A minibinder against a MarR family protein, one swap at a time

The starting design is a helical minibinder of 69 residues that lays its third helix across a loop of its target, a MarR family protein from Alphaproteobacteria (possibly a single domain of that protein). Every structure and outcome described here comes from computation, and no binding has been measured.

Target sequence: MSKQADTDRTAQAMRADVVRVAGGRPCHWVAVHDIAERLGLDDQTSDAAVRRAIDQGWFVADGEPPHSVRLSVIAVAT

Starting binder sequence: NRPFQEEDRREFFAMANEILRMNREAGISPRLPRQVAALKALFAREPTAAYSAVQRLYLRVRYEYRRRQ

The predicted pose of the binder on its target:
Amino acid sequence: MSKQADTDRTAQAMRADVVRVAGGRPCHWVAVHDIAERLGLDDQTSDAAVRRAIDQGWFVADGEPPHSVRLSVIAVAT
Amino acid sequence: NRPFQEEDRREFFAMANEILRMNREAGISPRLPRQVAALKALFAREPTAAYSAVQRLYLRVRYEYRRRQ
Repeated sequence: MSKQADTDRTAQAMRADVVRVAGGRPCHWVAVHDIAERLGLDDQTSDAAVRRAIDQGWFVADGEPPHSVRLSVIAVAT
Repeated sequence: NRPFQEEDRREFFAMANEILRMNREAGISPRLPRQVAALKALFAREPTAAYSAVQRLYLRVRYEYRRRQ
């Protein structure tokens, strides 16, 4: 399986985790490390997936490198 | 979007208290007490905005706190 497809799958899983944790609360921030721990991801995998999710318009990030994310309030059509 | 609830209020103050505890222990920033006080004042007028802001601050402070441990 390609690294791109793995990163895309991971980004979708992280998005789903944040959607669940946010529980419908707007602008709810989640630590990247907490998501990675729940999903069993190492740092390299989670960091790549977070950047992919940002590029997809799913997350707004805090920190460089990103350490926290929230769902973007602007929907991006796929 | 669910309405703001009592558990969100409890979470707000828990995060505010944790920010101050981490700062006392690790000396993260002398500005944090004033920032937390401002967020408590904002909470009285705009609790949803204050919750989001204190959560962002809490996660930033927690990140820095853990790096120093």

The target loop runs from G23 to A31. On the binder's third helix, Y51, S52, Q55, R56 and L59 follow its C27 to V30 stretch. The binder's R56 and R60 form salt bridges with target D62, which sits on a strand, while R62 pairs with target D34 on a helix and Y63 rests against target H67. At the other edge, binder D8 and E11 on the first helix pair with target R25, and the N-terminal N1 and R2 lie beside the start of the loop. Each variant is compared with the baseline, the best design up to that point.

The first variant, Q55E, is predicted to bind worse. Binder Q55 lies against target H28 and W29, with hydrogen bonds to H28 and the W29 backbone. Glutamate keeps these bonds but loses the close fit against W29. A charge is costly to shield from water, and it probably suits this aromatic patch less well than a neutral amide.

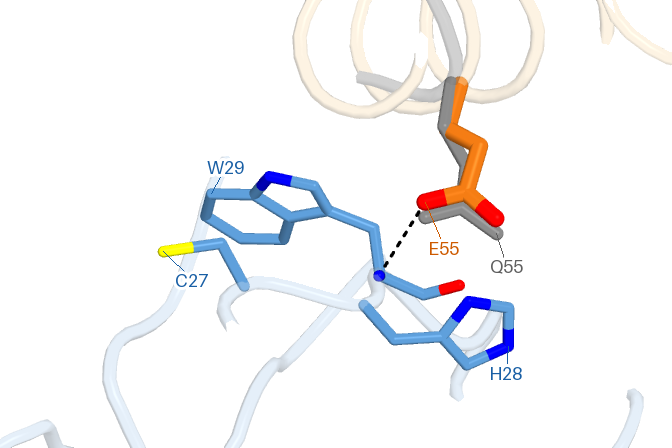
Q55E beside target C27, H28 and W29, with the old side chain in gray, the new one in orange and the target's residues in blue. Dashes in these pictures mark polar contacts in a single prediction; the text follows the consensus of the predictions, so the two can differ.

R2E renders the binder less sticky toward the target in the model. Binder R2 lies along target R25 despite their shared positive charge, and its backbone hydrogen-bonds to that of target G24. Reversing the charge might seem helpful, but E2 finds no lasting partner, and binder N1 leaves target P26 as well. Having some contact here may matter more than matching charges.

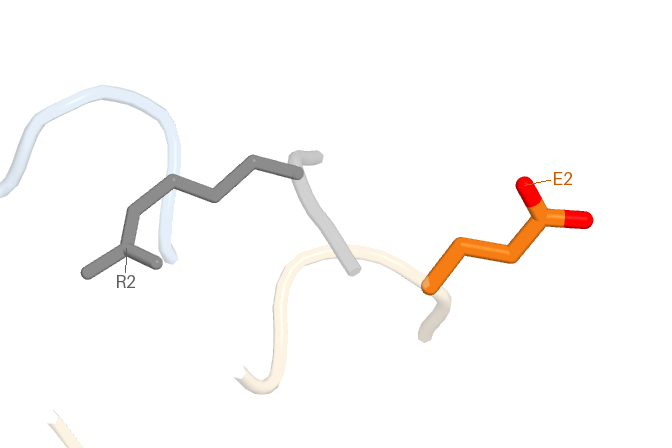
R2E with the old binder laid onto the new pose, where no target residue is near enough to draw.

R60L is a large predicted setback. Binder R60, on the third helix, lies against target D62 and H67 and forms a salt bridge with D62. With leucine there, the complex has no reliable modelled arrangement, so the new contacts cannot be described. Losing the reach and charge of arginine is a plausible cause.

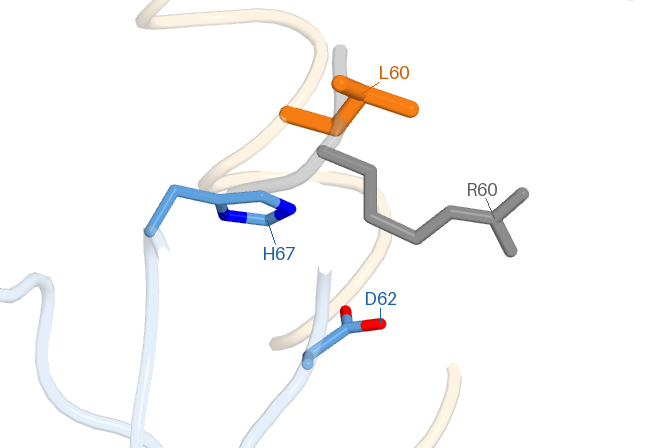
R60L with target D62 and H67.

R2I leaves the binder's expected hold on the target about the same. The backbone hydrogen bond to target G24 and the contact with R25 disappear, as does the contact of binder N1 with P26, but isoleucine settles against target G23 and G24. Unlike glutamate, it keeps the binder's N-terminus on the loop, which may be enough. The starting design remains the baseline.

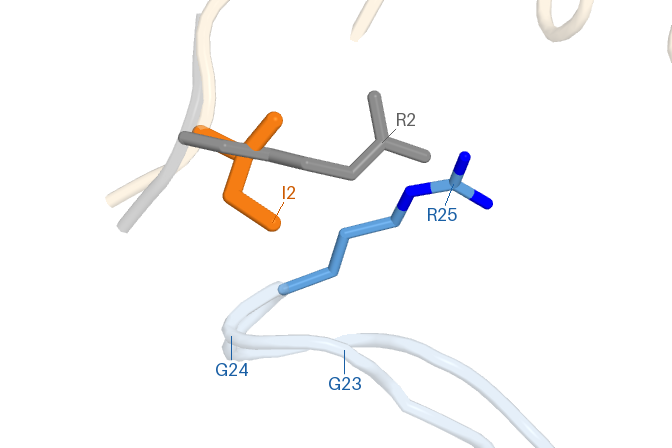
R2I with target G23, G24 and R25.

Introduced into this binder, K40L is an improvement for predicted binding. Position 40 is on the second helix, and neither lysine nor leucine has a steady contact with the target. Binder L59 gains a contact with target A31, but that also appeared with Q55E, R2E and R2I, so it is a poor explanation. Leucine may help the binder's own fold, although the contacts cannot show this. K40L is carried into the baseline.

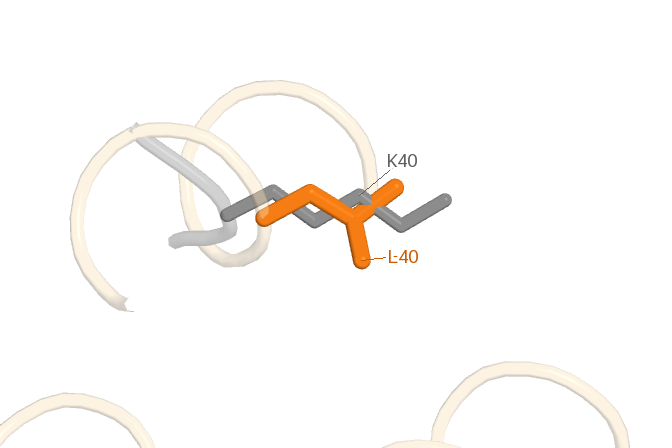
K40L, with no target residue near enough to draw.

Following S52F, the modelled complex is less stable. Binder S52, on the third helix, uses its small hydroxyl to hydrogen-bond to the backbone of target C27. Phenylalanine gives up that bond and spreads against target R25, C27 and H28. Touching more of the loop does not compensate, which suggests that a small polar group fits best this close to the target's backbone.

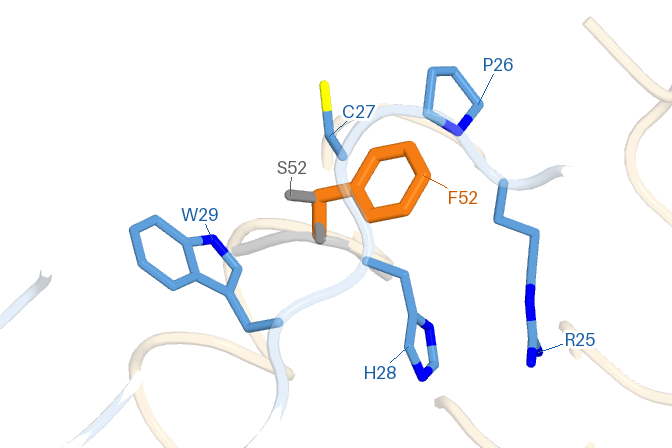
S52F with target R25, P26, C27, H28 and W29.

The prediction for A53E is better binding. Position 53 is on the third helix, but neither side chain makes lasting contact with the target, so the interface does not explain the gain. Glutamate could steady the helix by pairing with nearby arginines of the binder, though that is conjecture. The baseline becomes K40L/A53E.

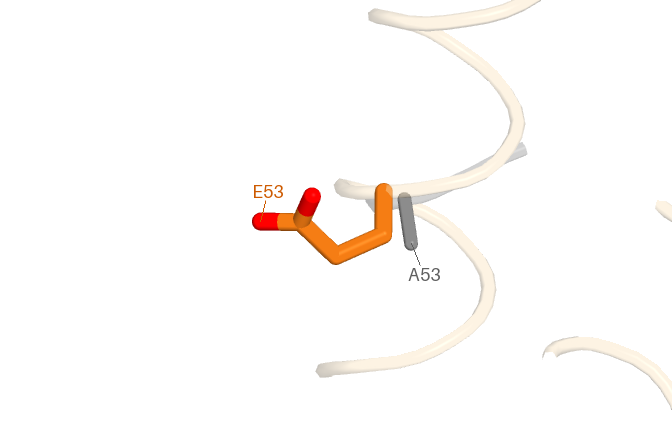
A53E, with no target residue near enough to draw.

L59F makes the binder neither more nor less sticky in the calculation. Binder L59 fills a largely nonpolar patch formed by target W29, V30 and A31, bordered by S68. Phenylalanine touches the same residues. The site appears to have room for a ring without rewarding the extra bulk, and leucine stays.

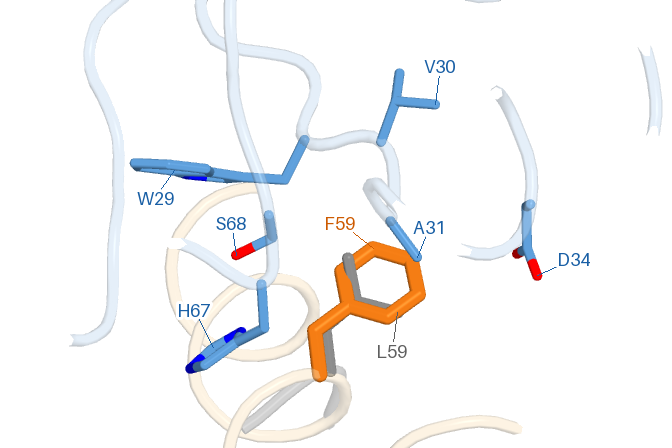
L59F with target W29, V30, A31, D34, H67 and S68.

Q55L amounts to a large improvement in predicted binding. Leucine cannot make the hydrogen bonds that glutamine made to target H28 and the W29 backbone, but it still lies against both residues. Nearby, binder T48 now meets target P26, and binder S52 gains a hydrogen bond to the P26 backbone. A compact nonpolar side chain probably suits the two rings better and lets the helix seat more closely on the loop. Hydrogen bonds at an interface often do little more than replace bonds to water, so giving them up need not be costly. The baseline becomes K40L/A53E/Q55L.

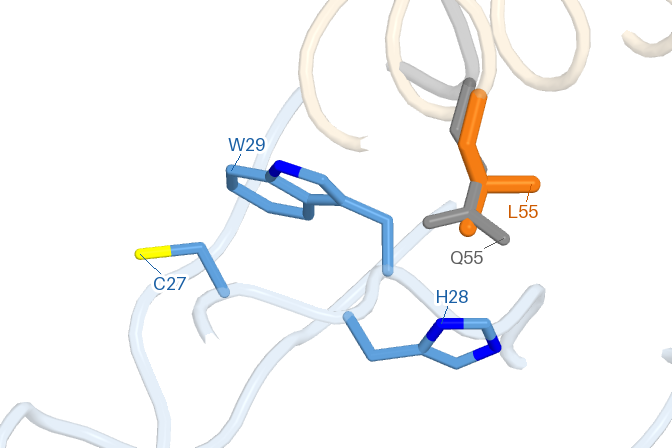
Q55L with target C27, H28 and W29.

R56G is expected to make the binder bind worse. Binder R56 stretches along target W29 and ends in a salt bridge with target D62. Glycine only grazes these residues, and binder S52 loses its hydrogen bond to the C27 backbone. The missing side chain is the likely cause, and glycine also tends to loosen a helix.

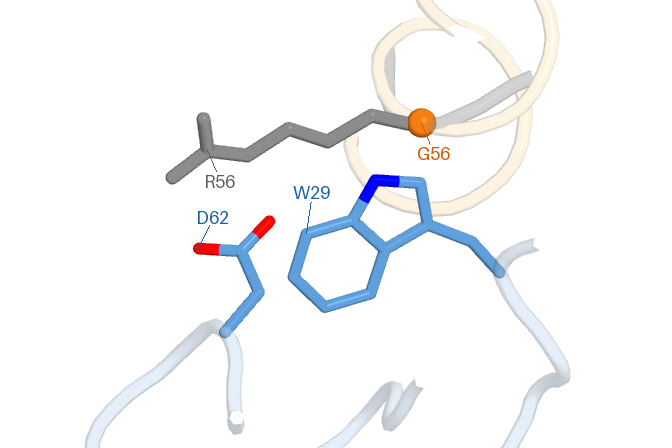
R56G with target W29 and D62.

In the current baseline, L55M is a major setback for computed binding. Methionine still touches target H28 and W29, but the hydrogen bond from binder S52 to the P26 backbone, which arrived with leucine, is lost. Being nonpolar is apparently not sufficient at position 55. The shorter, branched shape of leucine may be what seats the helix.

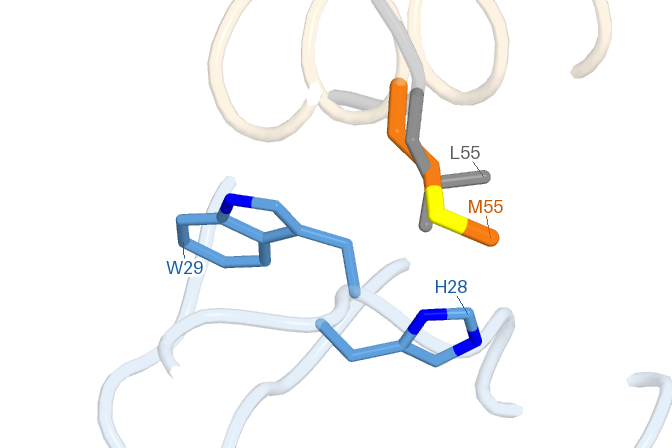
L55M with target H28 and W29.

After L59M, the complex is predicted to be much less stable. Methionine keeps target W29, V30 and A31 but no longer meets S68. Binder S52 also loses its close fit against target C27, and binder R56 its close fit against D62. Since leucine and phenylalanine both serve here, the patch seems to prefer a broad, firm side chain to a slender, flexible one.

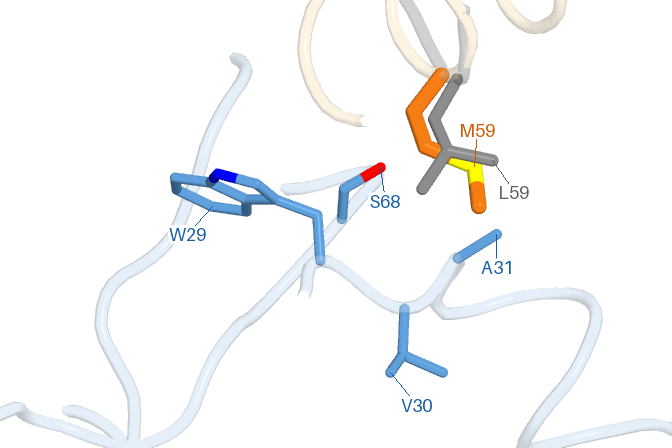
L59M with target W29, V30, A31 and S68.

For E11N, the model finds essentially no difference. Binder E11, on the first helix, forms a salt bridge with target R25, whereas asparagine has no steady partner. Binder Y51 also loses a hydrogen bond it makes to R25 in the baseline, along with its contact with H28, and S52 loses its bond to the P26 backbone. The contacts do not explain why these losses cost so little, though binder D8 remains to pair with R25. The baseline keeps E11.

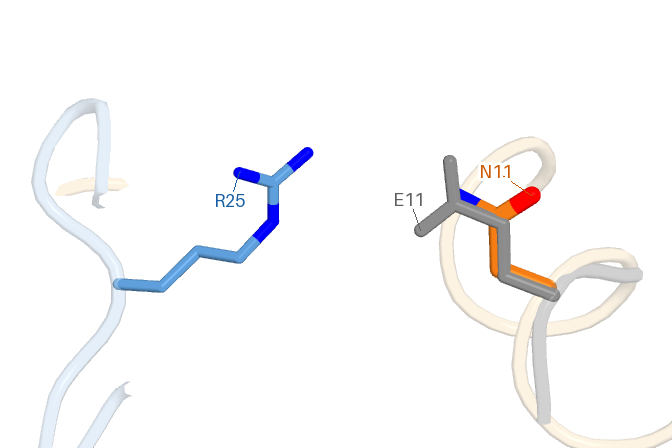
E11N with target R25.

R56S leaves the modelled binder far less sticky toward the target. Serine reaches neither W29 nor D62, and the binder shifts on the target. Binder T48 leaves P26, while Y51 and S52 lose their hydrogen bonds to R25 and the C27 backbone. As with glycine, a short residue seems unable to anchor this part of the helix, although it is unclear why serine costs more.

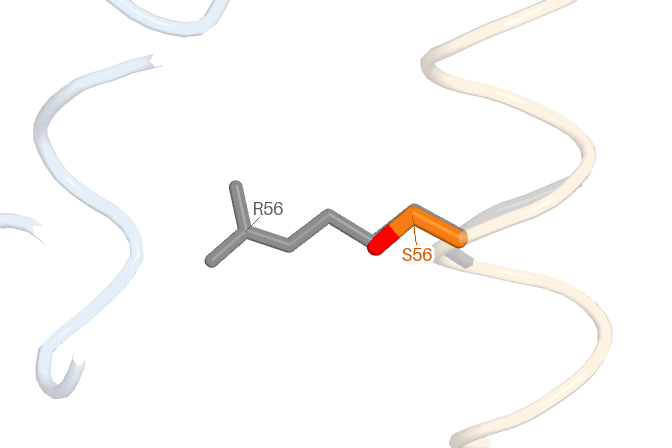
R56S with the old binder laid onto the new pose, where no target residue is near enough to draw.

R56K is a neutral change in the prediction. Lysine lies against target W29 and D62 as arginine did, but without the salt bridge. Taken with the glycine and serine variants, this suggests that a long side chain spanning those residues matters more than that particular bond. Both tolerated residues are positive, so the charge may still contribute. Arginine is retained.

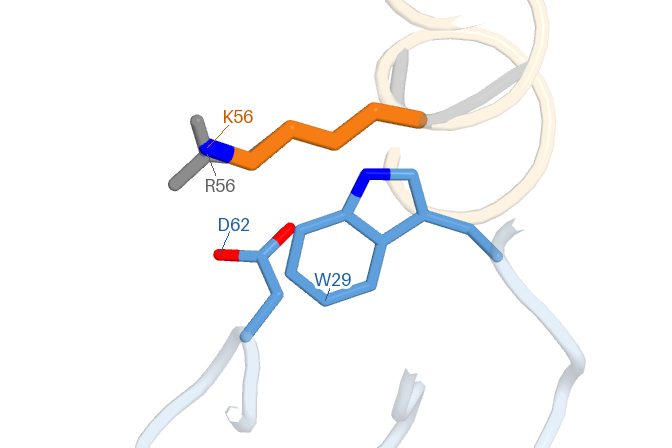
R56K with target W29 and D62.

Y63W is expected to make the binder bind no differently. Binder Y63, toward the end of the third helix, rests against target H67, and tryptophan does the same. The larger ring finds no additional partner, so either aromatic seems adequate. Tyrosine stays in the baseline.

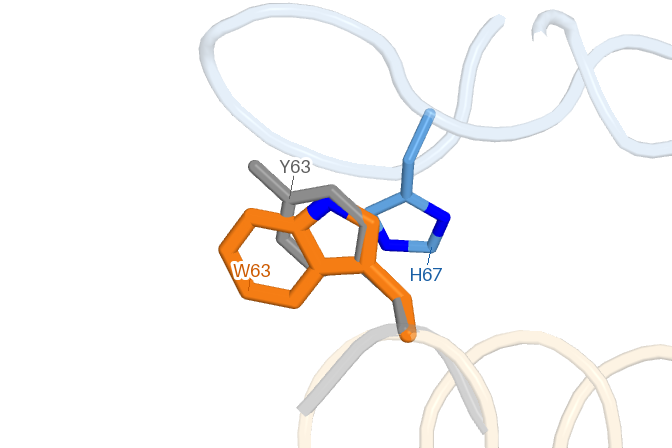
Y63W with target H67.

Introducing E11I is a large setback for predicted binding. Isoleucine only brushes target R25, and binder E7 takes up a salt bridge with it instead. Binder Y51 trades its hydrogen bond to R25 for one to H28, S52 trades the P26 backbone for W29, and T48 leaves P26. Because asparagine was tolerated, losing the E11 salt bridge cannot be the whole reason. A nonpolar, beta-branched residue may sit poorly in this helix beside a charged group and disturb the fit along the loop.

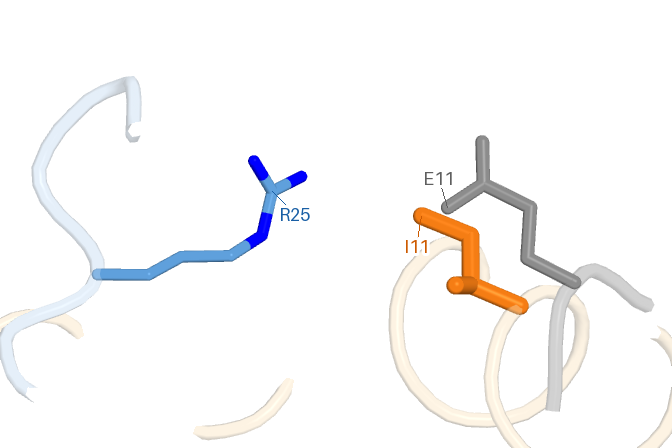
E11I with target R25.

The best design overall is K40L/A53E/Q55L. It is predicted to bind far better than the starting design, and its interface is modelled with confidence.

Final binder sequence: NRPFQEEDRREFFAMANEILRMNREAGISPRLPRQVAALLALFAREPTAAYSEVLRLYLRVRYEYRRRQ

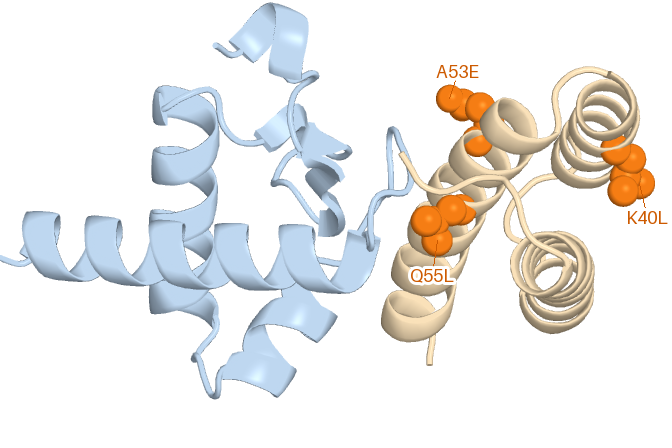
The final complex, with the target in pale blue, the binder in pale orange and the side chains changed by K40L/A53E/Q55L as orange spheres.

The predictions favor a helix seated closely on the target loop, with binder positions 52, 55, 56, 59 and 60 carrying the interface. They prefer a small hydrogen-bonding serine at 52 against the P26 and C27 backbone, leucine at 55 against H28 and W29, and leucine or phenylalanine at 59 over W29, V30 and A31. Target D62 is best met by a long, positive arginine or lysine at 56 and by arginine at 60.

The edges allow more freedom. Position 63 accepts tyrosine or tryptophan, position 11 accepts polar glutamate or asparagine, and position 2 accepts arginine or isoleucine. Binder D8 and R62 keep their salt bridges to target R25 and D34, but their importance is untested. Away from the target, L40 and E53 are favored for reasons the contacts do not reveal. The predictions argue against glutamate at 2 or 55, isoleucine at 11, a bulky ring at 52, methionine at 55 or 59, short residues at 56 and leucine at 60.